Designing a minibinder against YfcL

The target is the YfcL protein from Gallaecimonas.

Target sequence: MAYQQFLDNIQTQLDDLVVTGSDDDLFASGYLQGHVSLSAGQYELEETEPQVAELKVRVKASLNKAIEAGELNPQDQALVVGLWERVSQ

Starting binder: PEESILSRIKEVIKTLQEEGKPIDIESIIEYLEENDLDELAELVKNSPELQPFLEYLIKALNQ

Modelled complex:
Amino acid sequence: MAYQQFLDNIQTQLDDLVVTGSDDDLFASGYLQGHVSLSAGQYELEETEPQVAELKVRVKASLNKAIEAGELNPQDQALVVGLWERVSQ
Amino acid sequence: PEESILSRIKEVIKTLQEEGKPIDIESIIEYLEENDLDELAELVKNSPELQPFLEYLIKALNQ
Repeated sequence: MAYQQFLDNIQTQLDDLVVTGSDDDLFASGYLQGHVSLSAGQYELEETEPQVAELKVRVKASLNKAIEAGELNPQDQALVVGLWERVSQ
Repeated sequence: PEESILSRIKEVIKTLQEEGKPIDIESIIEYLEENDLDELAELVKNSPELQPFLEYLIKALNQ
């Protein structure tokens, strides 16, 4: 899957969930979008050729760092991680 | 159950909405600092992941 198409598919899925999902889905979607956006933006700063596999590594690392910093309790962690697995197929 | 950063942010946003206050990052930080949640306010300021998250939420809530 091409890199930009992968990002577009994630964005589309998250936007749809914001409209159709619960309040928990809204906040989990926004939280995940923040990590994806940050990781994708770092590629732009590095001026390297972006790749889907590398973006997935960076997003997972970004989520793990936030979890270690105490941003999510176990319940919210499960929601955000599950959502990432769903949208990053 | 312990409160998370995410659940606290949900509560702040609901409170700002109920009070008719603007929903933006500055208002969220000010609310946190005024309500003895300075540690969370510092996390919002210092966590680069939280800035795009809050921007996304604010746009969604203002649609």

All structures and effects on binding here are computed, judged from modelled interfaces rather than measured.

1. The first variant is p.Ser4Met + p.Glu49Asp + p.Leu57Met + p.Leu61Gln. On the target, Ser4 touches Leu72 and Asn73, Glu49 touches His35, Leu57 meets Leu26 and Phe27, and Leu61 grazes Leu26. Predicted binding is greatly reduced. The binder finds no reliable position, and no single replacement can be blamed.

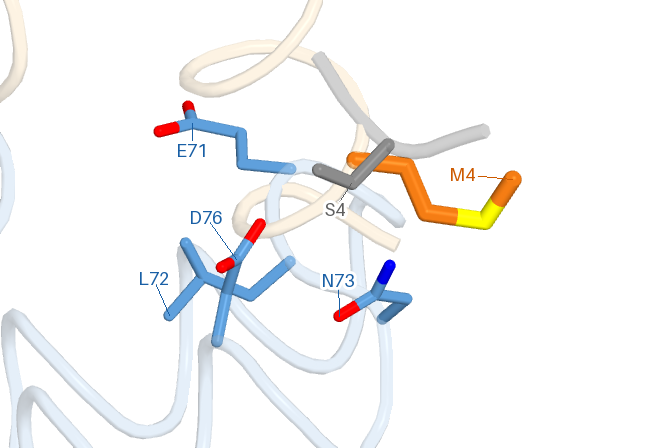
The p.Ser4Met replacement, laid onto the earlier pose near target Leu72 and Asn73, with the old side chain gray, the new one orange and target residues blue. These views use one predicted model apiece and draw its polar contacts as dashes; the text follows the consensus of the predictions, so the two can differ.

2. In p.Ser47Arg + p.Phe53His, loop residue Ser47 has no lasting target contact, while Phe53, in helix 4, lies against target Phe27, Gly30 and Tyr31. Computed binding goes down sharply, and the docking becomes uncertain. Polar histidine may suit this hydrophobic patch poorly, though Arg47 could contribute.

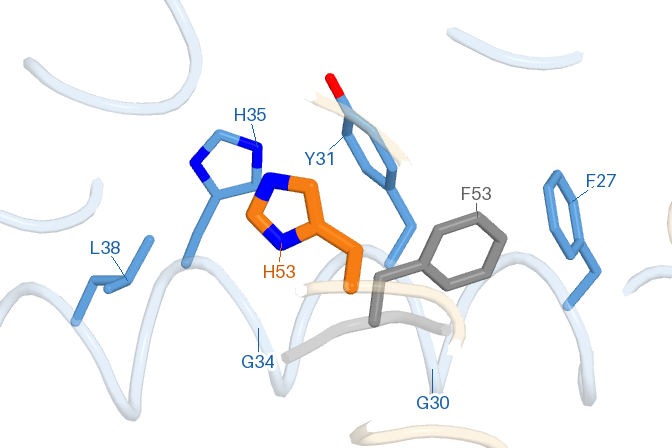
The p.Phe53His replacement with target Phe27, Gly30 and Tyr31.

3. Next comes p.Glu3Asp + p.Ser4Glu + p.Leu6Met + p.Tyr56Phe. Glu3 is free of the target, Ser4 touches its Leu72 and Asn73, and Leu6 its Phe27, Leu72 and Asp76. Tyr56 hydrogen-bonds to target Asp15 and rests on Val18, Gly30 and Gln33. Predicted binding is essentially unchanged, so the baseline stays. The pose differs, however: Met6 meets target His35 and Leu38, and Phe56 meets Phe27, Tyr31 and Leu72. Similar outcomes can conceal different interfaces.

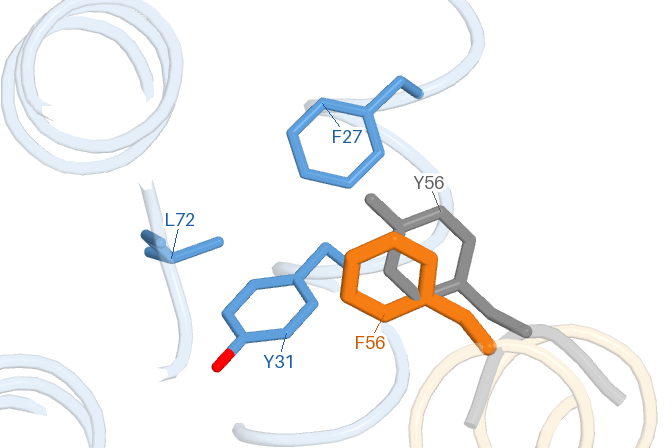
The p.Tyr56Phe replacement with target Phe27, Tyr31 and Leu72, the old binder laid onto the new pose.

4. The pair p.Lys10Val + p.Leu50Ile alters Lys10, in helix 1, which forms a salt bridge with target Asp24 and touches Phe27, and Leu50, which brushes target Tyr31 and Glu71. This variant is predicted to bind far more weakly. No dependable pose emerges, perhaps because valine cannot pair with an acid, although Ile50 may share responsibility.

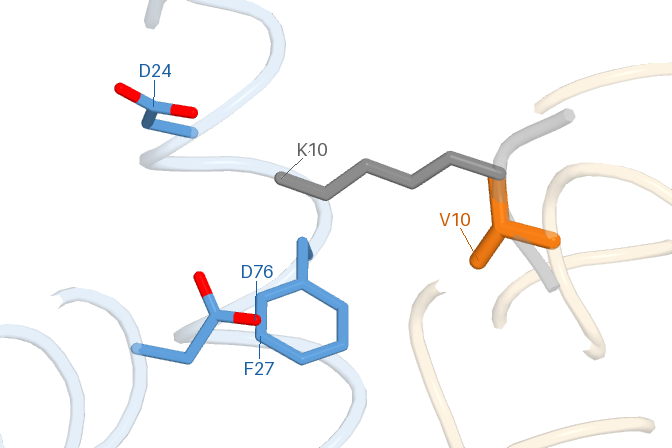
The p.Lys10Val replacement with target Asp24, Phe27 and Asp76.

5. On its own, p.Tyr56Phe removes the hydroxyl that bonds to target Asp15. Computed binding holds about level, and the baseline stands. Phe56 keeps target Val18, Gly30 and Gln33, suggesting that the ring matters more than the hydrogen bond.

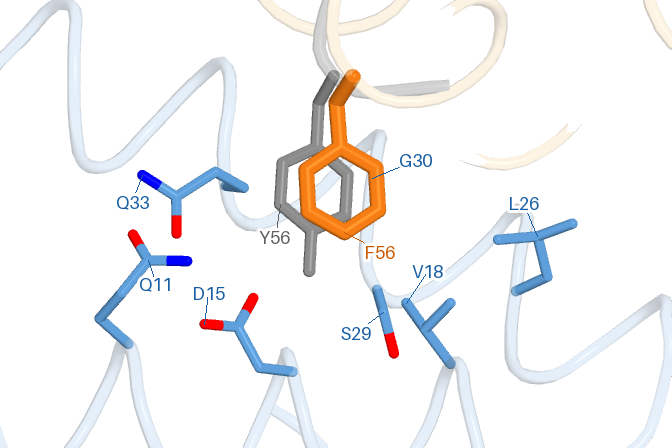
The p.Tyr56Phe replacement with target Asp15, Val18, Gly30 and Gln33.

6. With p.Glu49His, helix 4 loses an acid that touches target His35 and sits near the similarly charged Glu71. Predicted binding is improved, and this becomes the baseline. His49 contacts target Tyr31, His35 and Glu71, hydrogen-bonding to the last. The likely benefit is exchanging repulsion for a polar partner.

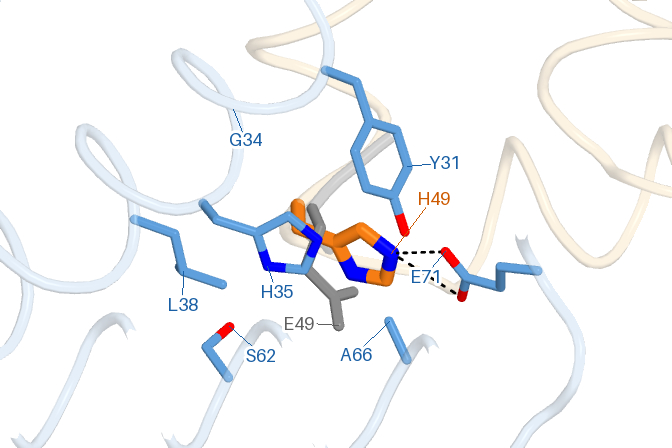
The p.Glu49His replacement with target Tyr31, His35 and Glu71.

7. This variant carries p.Pro1Leu + p.Leu6Phe + p.Ile13Tyr + p.Tyr56Leu. On the target, Pro1 makes a backbone hydrogen bond to Asn73, Leu6 sits among Phe27, Tyr31, Leu72 and Asp76, Ile13 touches Phe27, and Tyr56 spans Leu14 to Gln33. Computed binding goes down steeply. Leu1 and Tyr13 lose contact, Phe6 trades target Leu72 for Ala28, and Leu56 retains only Gln33. Any of these losses could matter.

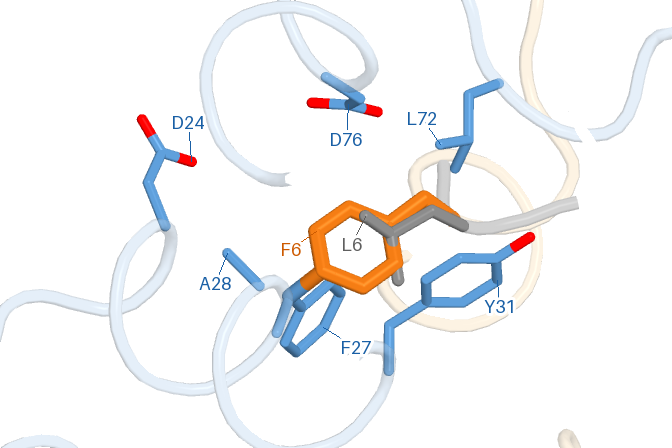
The p.Leu6Phe replacement with target Phe27, Ala28, Tyr31 and Leu72.

8. In p.Ile9Ser + p.Leu50Phe + p.Tyr56Phe + p.Leu57Phe, Ile9 grazes target Phe27, Leu50 touches Tyr31, Tyr56 bonds to Leu14 and Asp15, and Leu57 meets Leu26 and Phe27. The variant is predicted to bind much more weakly. Ser9 and Phe50 make no lasting contact, while Phe56 and Phe57 stay against the target and new contacts appear elsewhere. The contacts explain little here; disturbed packing within the binder is one possibility.

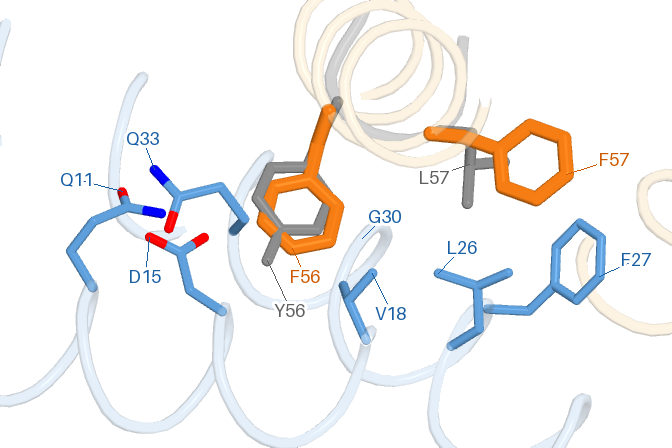
The p.Tyr56Phe + p.Leu57Phe replacements with target Val18, Leu26 and Phe27.

9. The replacements p.Ser4Asp + p.Phe53Lys affect the serine beside target Leu72 and Asn73 and the ring covering Phe27, Gly30 and Tyr31. Predicted binding is severely reduced, with no trustworthy pose. As in variant 2, a polar residue at binder position 53 is a plausible cause, but it again has company.

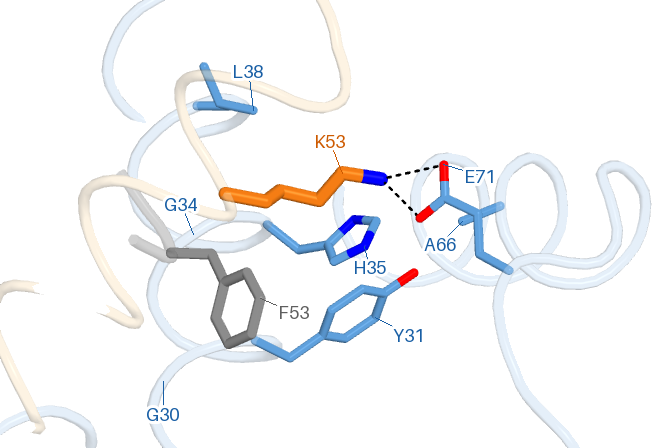
The p.Phe53Lys replacement with target Gly30 and Tyr31.

10. At the start of helix 1, p.Ile5Thr + p.Ser7Glu changes Ile5, which touches target Glu71 and bonds to it backbone to backbone, and Ser7, which skims Asn73 and Asp76. Computed binding goes up, and both are carried forward. Thr5 adds a backbone bond to target Gly70, and Leu6 gains one to Glu71. This closer pairing may outweigh placing Glu7 near the target's negative Asp76.

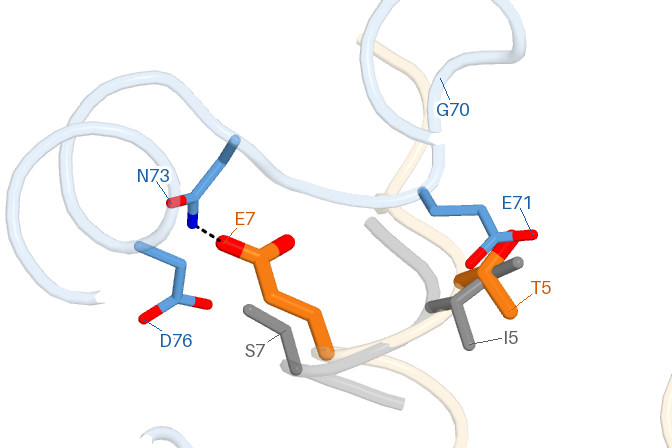
The p.Ile5Thr + p.Ser7Glu replacements with target Gly70, Glu71 and Asp76.

11. The single replacement p.Lys10Ala shortens a side chain that now bridges to target Asp24 and Asp76 and leans on Phe27. Predicted binding is greatly reduced. The binder has no settled placement, presumably for want of lysine's charge, its reach, or both.

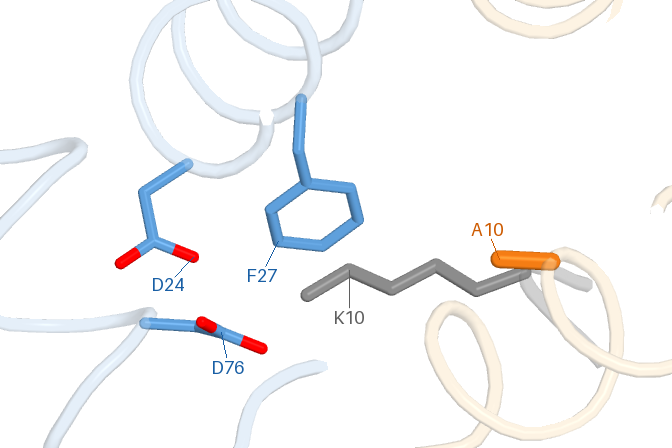
The p.Lys10Ala replacement with target Asp24, Phe27 and Asp76.

12. In p.Tyr56Phe + p.Leu57Ile, the tyrosine hydrogen-bonds to target Leu14 and Asp15, and the leucine touches Leu26 and Phe27. The variant is predicted to bind more tightly and becomes the baseline. Phe56 gives up those bonds but lies against target Leu14, Val18, Ser29, Gly30 and Gln33; Ile57 keeps leucine's partners. Since Phe56 alone was neutral earlier, isoleucine's shape or the combination may be responsible.

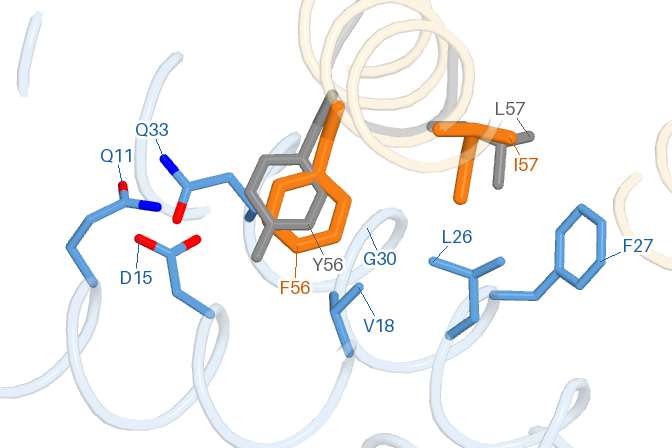
The p.Tyr56Phe + p.Leu57Ile replacements with target Val18, Leu26, Phe27 and Gly30.

13. Among the sites of p.Ile9Leu + p.Lys14Tyr + p.Glu39Asp + p.Pro52Glu, only Pro52 steadily touches the target, at Gly34 and Ser37. Predicted binding is improved, and all are kept. Glu52 retains those contacts, Leu9 and Asp39 stay clear, and Tyr14 reaches target Phe27, while Lys10 loses its bridge to target Asp24. The added aromatic contact may help, but it is not tested alone.

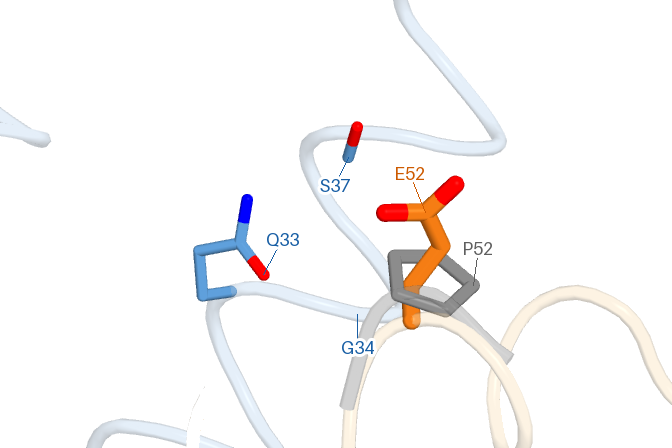
The p.Pro52Glu replacement with target Gln33, Gly34 and Ser37.

14. Neither residue changed in p.Arg8Gln + p.Lys45Glu has a regular target partner. Computed binding hardly moves, and the baseline remains. The new side chains also stay off the target, which probably explains the tolerance.

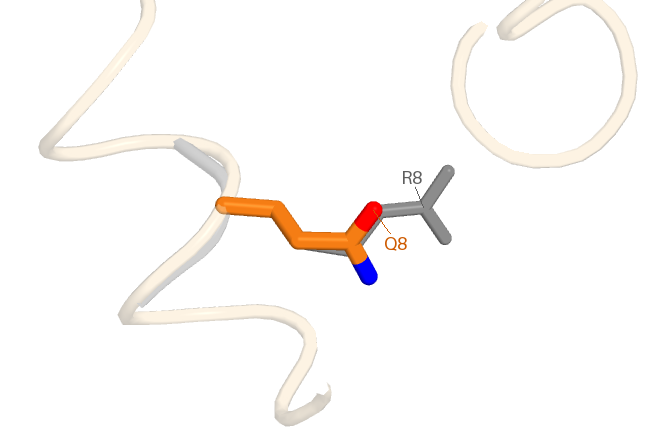
The p.Arg8Gln replacement, with no target residue close enough to draw.

15. With p.Lys10Leu, a hydrophobic residue replaces the lysine touching target Phe27 and bridging to Asp76. Computed binding goes down a long way. Leu10 still meets target Phe27, but the salt bridge disappears, as does Leu6's contact with target Asp76. Together with the alanine and valine results, this suggests that the positive charge matters.

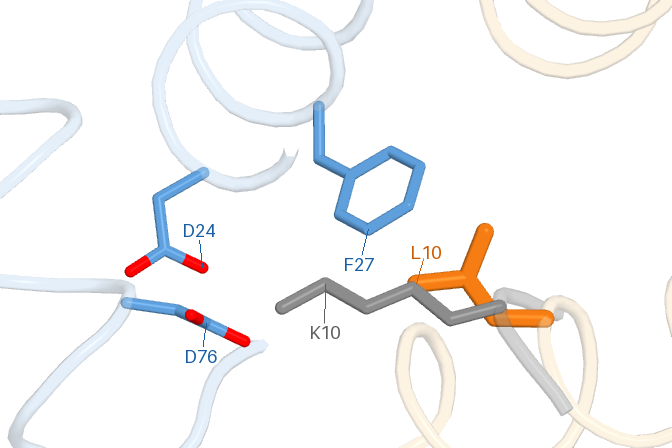
The p.Lys10Leu replacement with target Asp24, Phe27 and Asp76.

16. In helix 4, p.Ile57Met + p.Ala60Leu changes Ile57, against target Leu26 and Phe27, and Ala60, just within reach of Val18 and Leu26. The variant is predicted to bind more weakly. Met57 keeps its partners and Leu60 engages its own more fully, but Phe56 loses target Leu26 and Ser29. The added bulk may displace that ring.

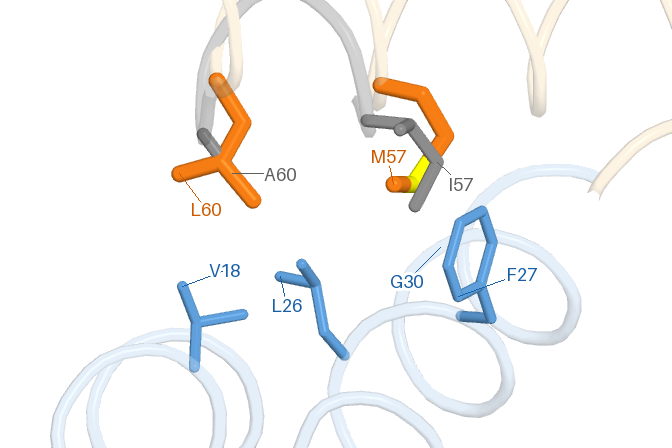
The p.Ile57Met + p.Ala60Leu replacements with target Val18, Leu26 and Phe27.

17. The set p.Tyr14Phe + p.Glu52Asp + p.Phe53Met + p.Phe56Tyr alters residues touching target Phe27 (Tyr14), Gly34 and Ser37 (Glu52), Phe27, Gly30 and Tyr31 (Phe53), and the patch around Val18 (Phe56). Predicted binding is about unchanged, so none is kept. Phe14 adds target Asp23, Asp52 bonds to Ser37, Tyr56 bonds to Leu14 and Asp15, and Met53 loses Phe27. Gains may offset losses, and methionine at least keeps position 53 hydrophobic.

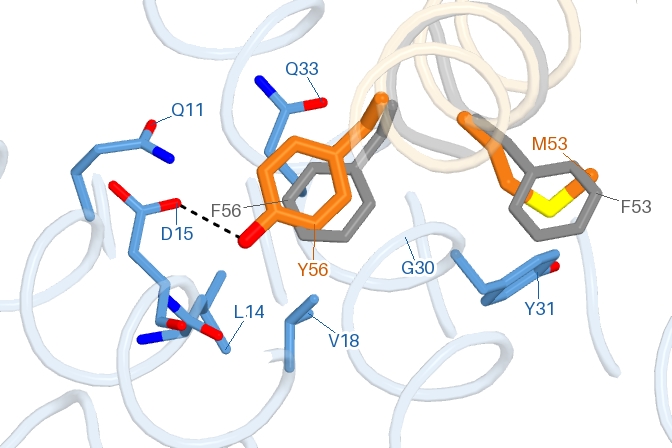
The p.Phe56Tyr + p.Phe53Met replacements with target Asp15, Val18, Gly30 and Tyr31.

18. Of the residues in p.Leu32Met + p.Leu43Ala + p.Ser47Asn + p.Pro48Gly, only Pro48 holds a target contact, with Leu38. Computed binding goes up, giving a new baseline. Met32 and Ala43 stay clear, Asn47 brushes target Glu71, and Gly48 only grazes Leu38. His49 regains target Tyr31 and Leu50 meets Glu71, so the start of helix 4 may settle more favorably, though the cause is not isolated.

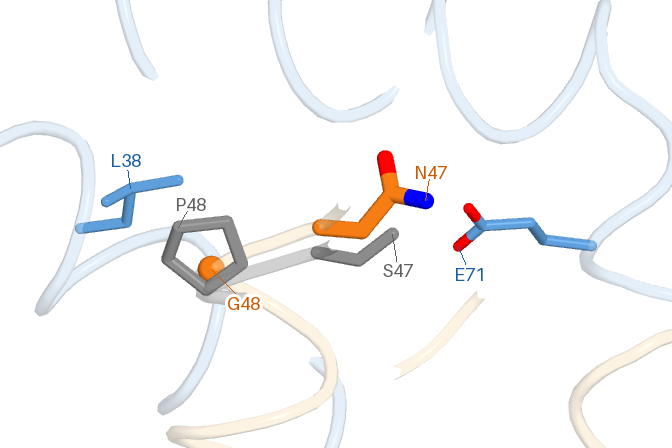
The p.Pro48Gly + p.Ser47Asn replacements with target Leu38 and Glu71.

Variant 18 is the best overall, combining the replacements of variants 6, 10, 12, 13 and 18. It has a confidently modelled interface and is predicted to bind far more tightly than the starting design.

Final binder: PEESTLERLKEVIYTLQEEGKPIDIESIIEYMEENDLDDLAEAVKNNGHLQEFLEFIIKALNQ

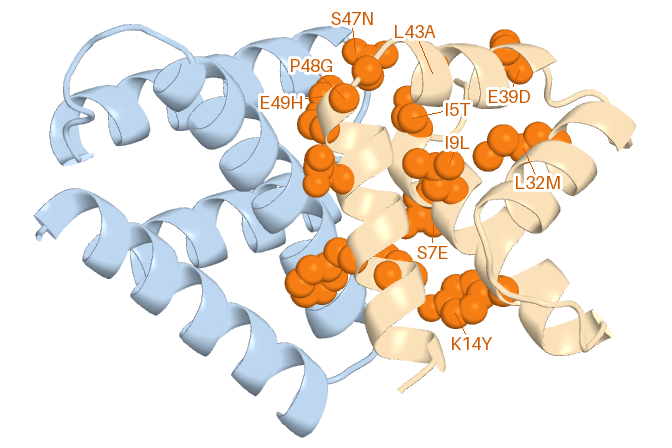
The whole final complex, with the target pale blue, the binder pale orange and side chains that differ from the start as orange spheres.

The predictions favor a binder that covers the target's Leu26, Phe27, Gly30 and Tyr31 with hydrophobic side chains: leucine at binder position 6, phenylalanine or perhaps methionine at 53, and isoleucine at 57, with an aromatic at 14 flanking target Phe27. Position 56 suits an aromatic ring over target Val18, Gly30 and Gln33, its hydroxyl being optional. At the acidic edge, they favor Lys10 pairing with target Asp76, His49 bonding to target Glu71, and backbone bonds from binder Thr5 and Leu6 to the target's Gly70–Glu71 loop.

The predictions most clearly disfavor losing the lysine at 10, and they prefer histidine to glutamate at 49. On less certain evidence from combined replacements, they also argue against polar or charged residues at 53, leucine at 56, and extra bulk at 57 and 60.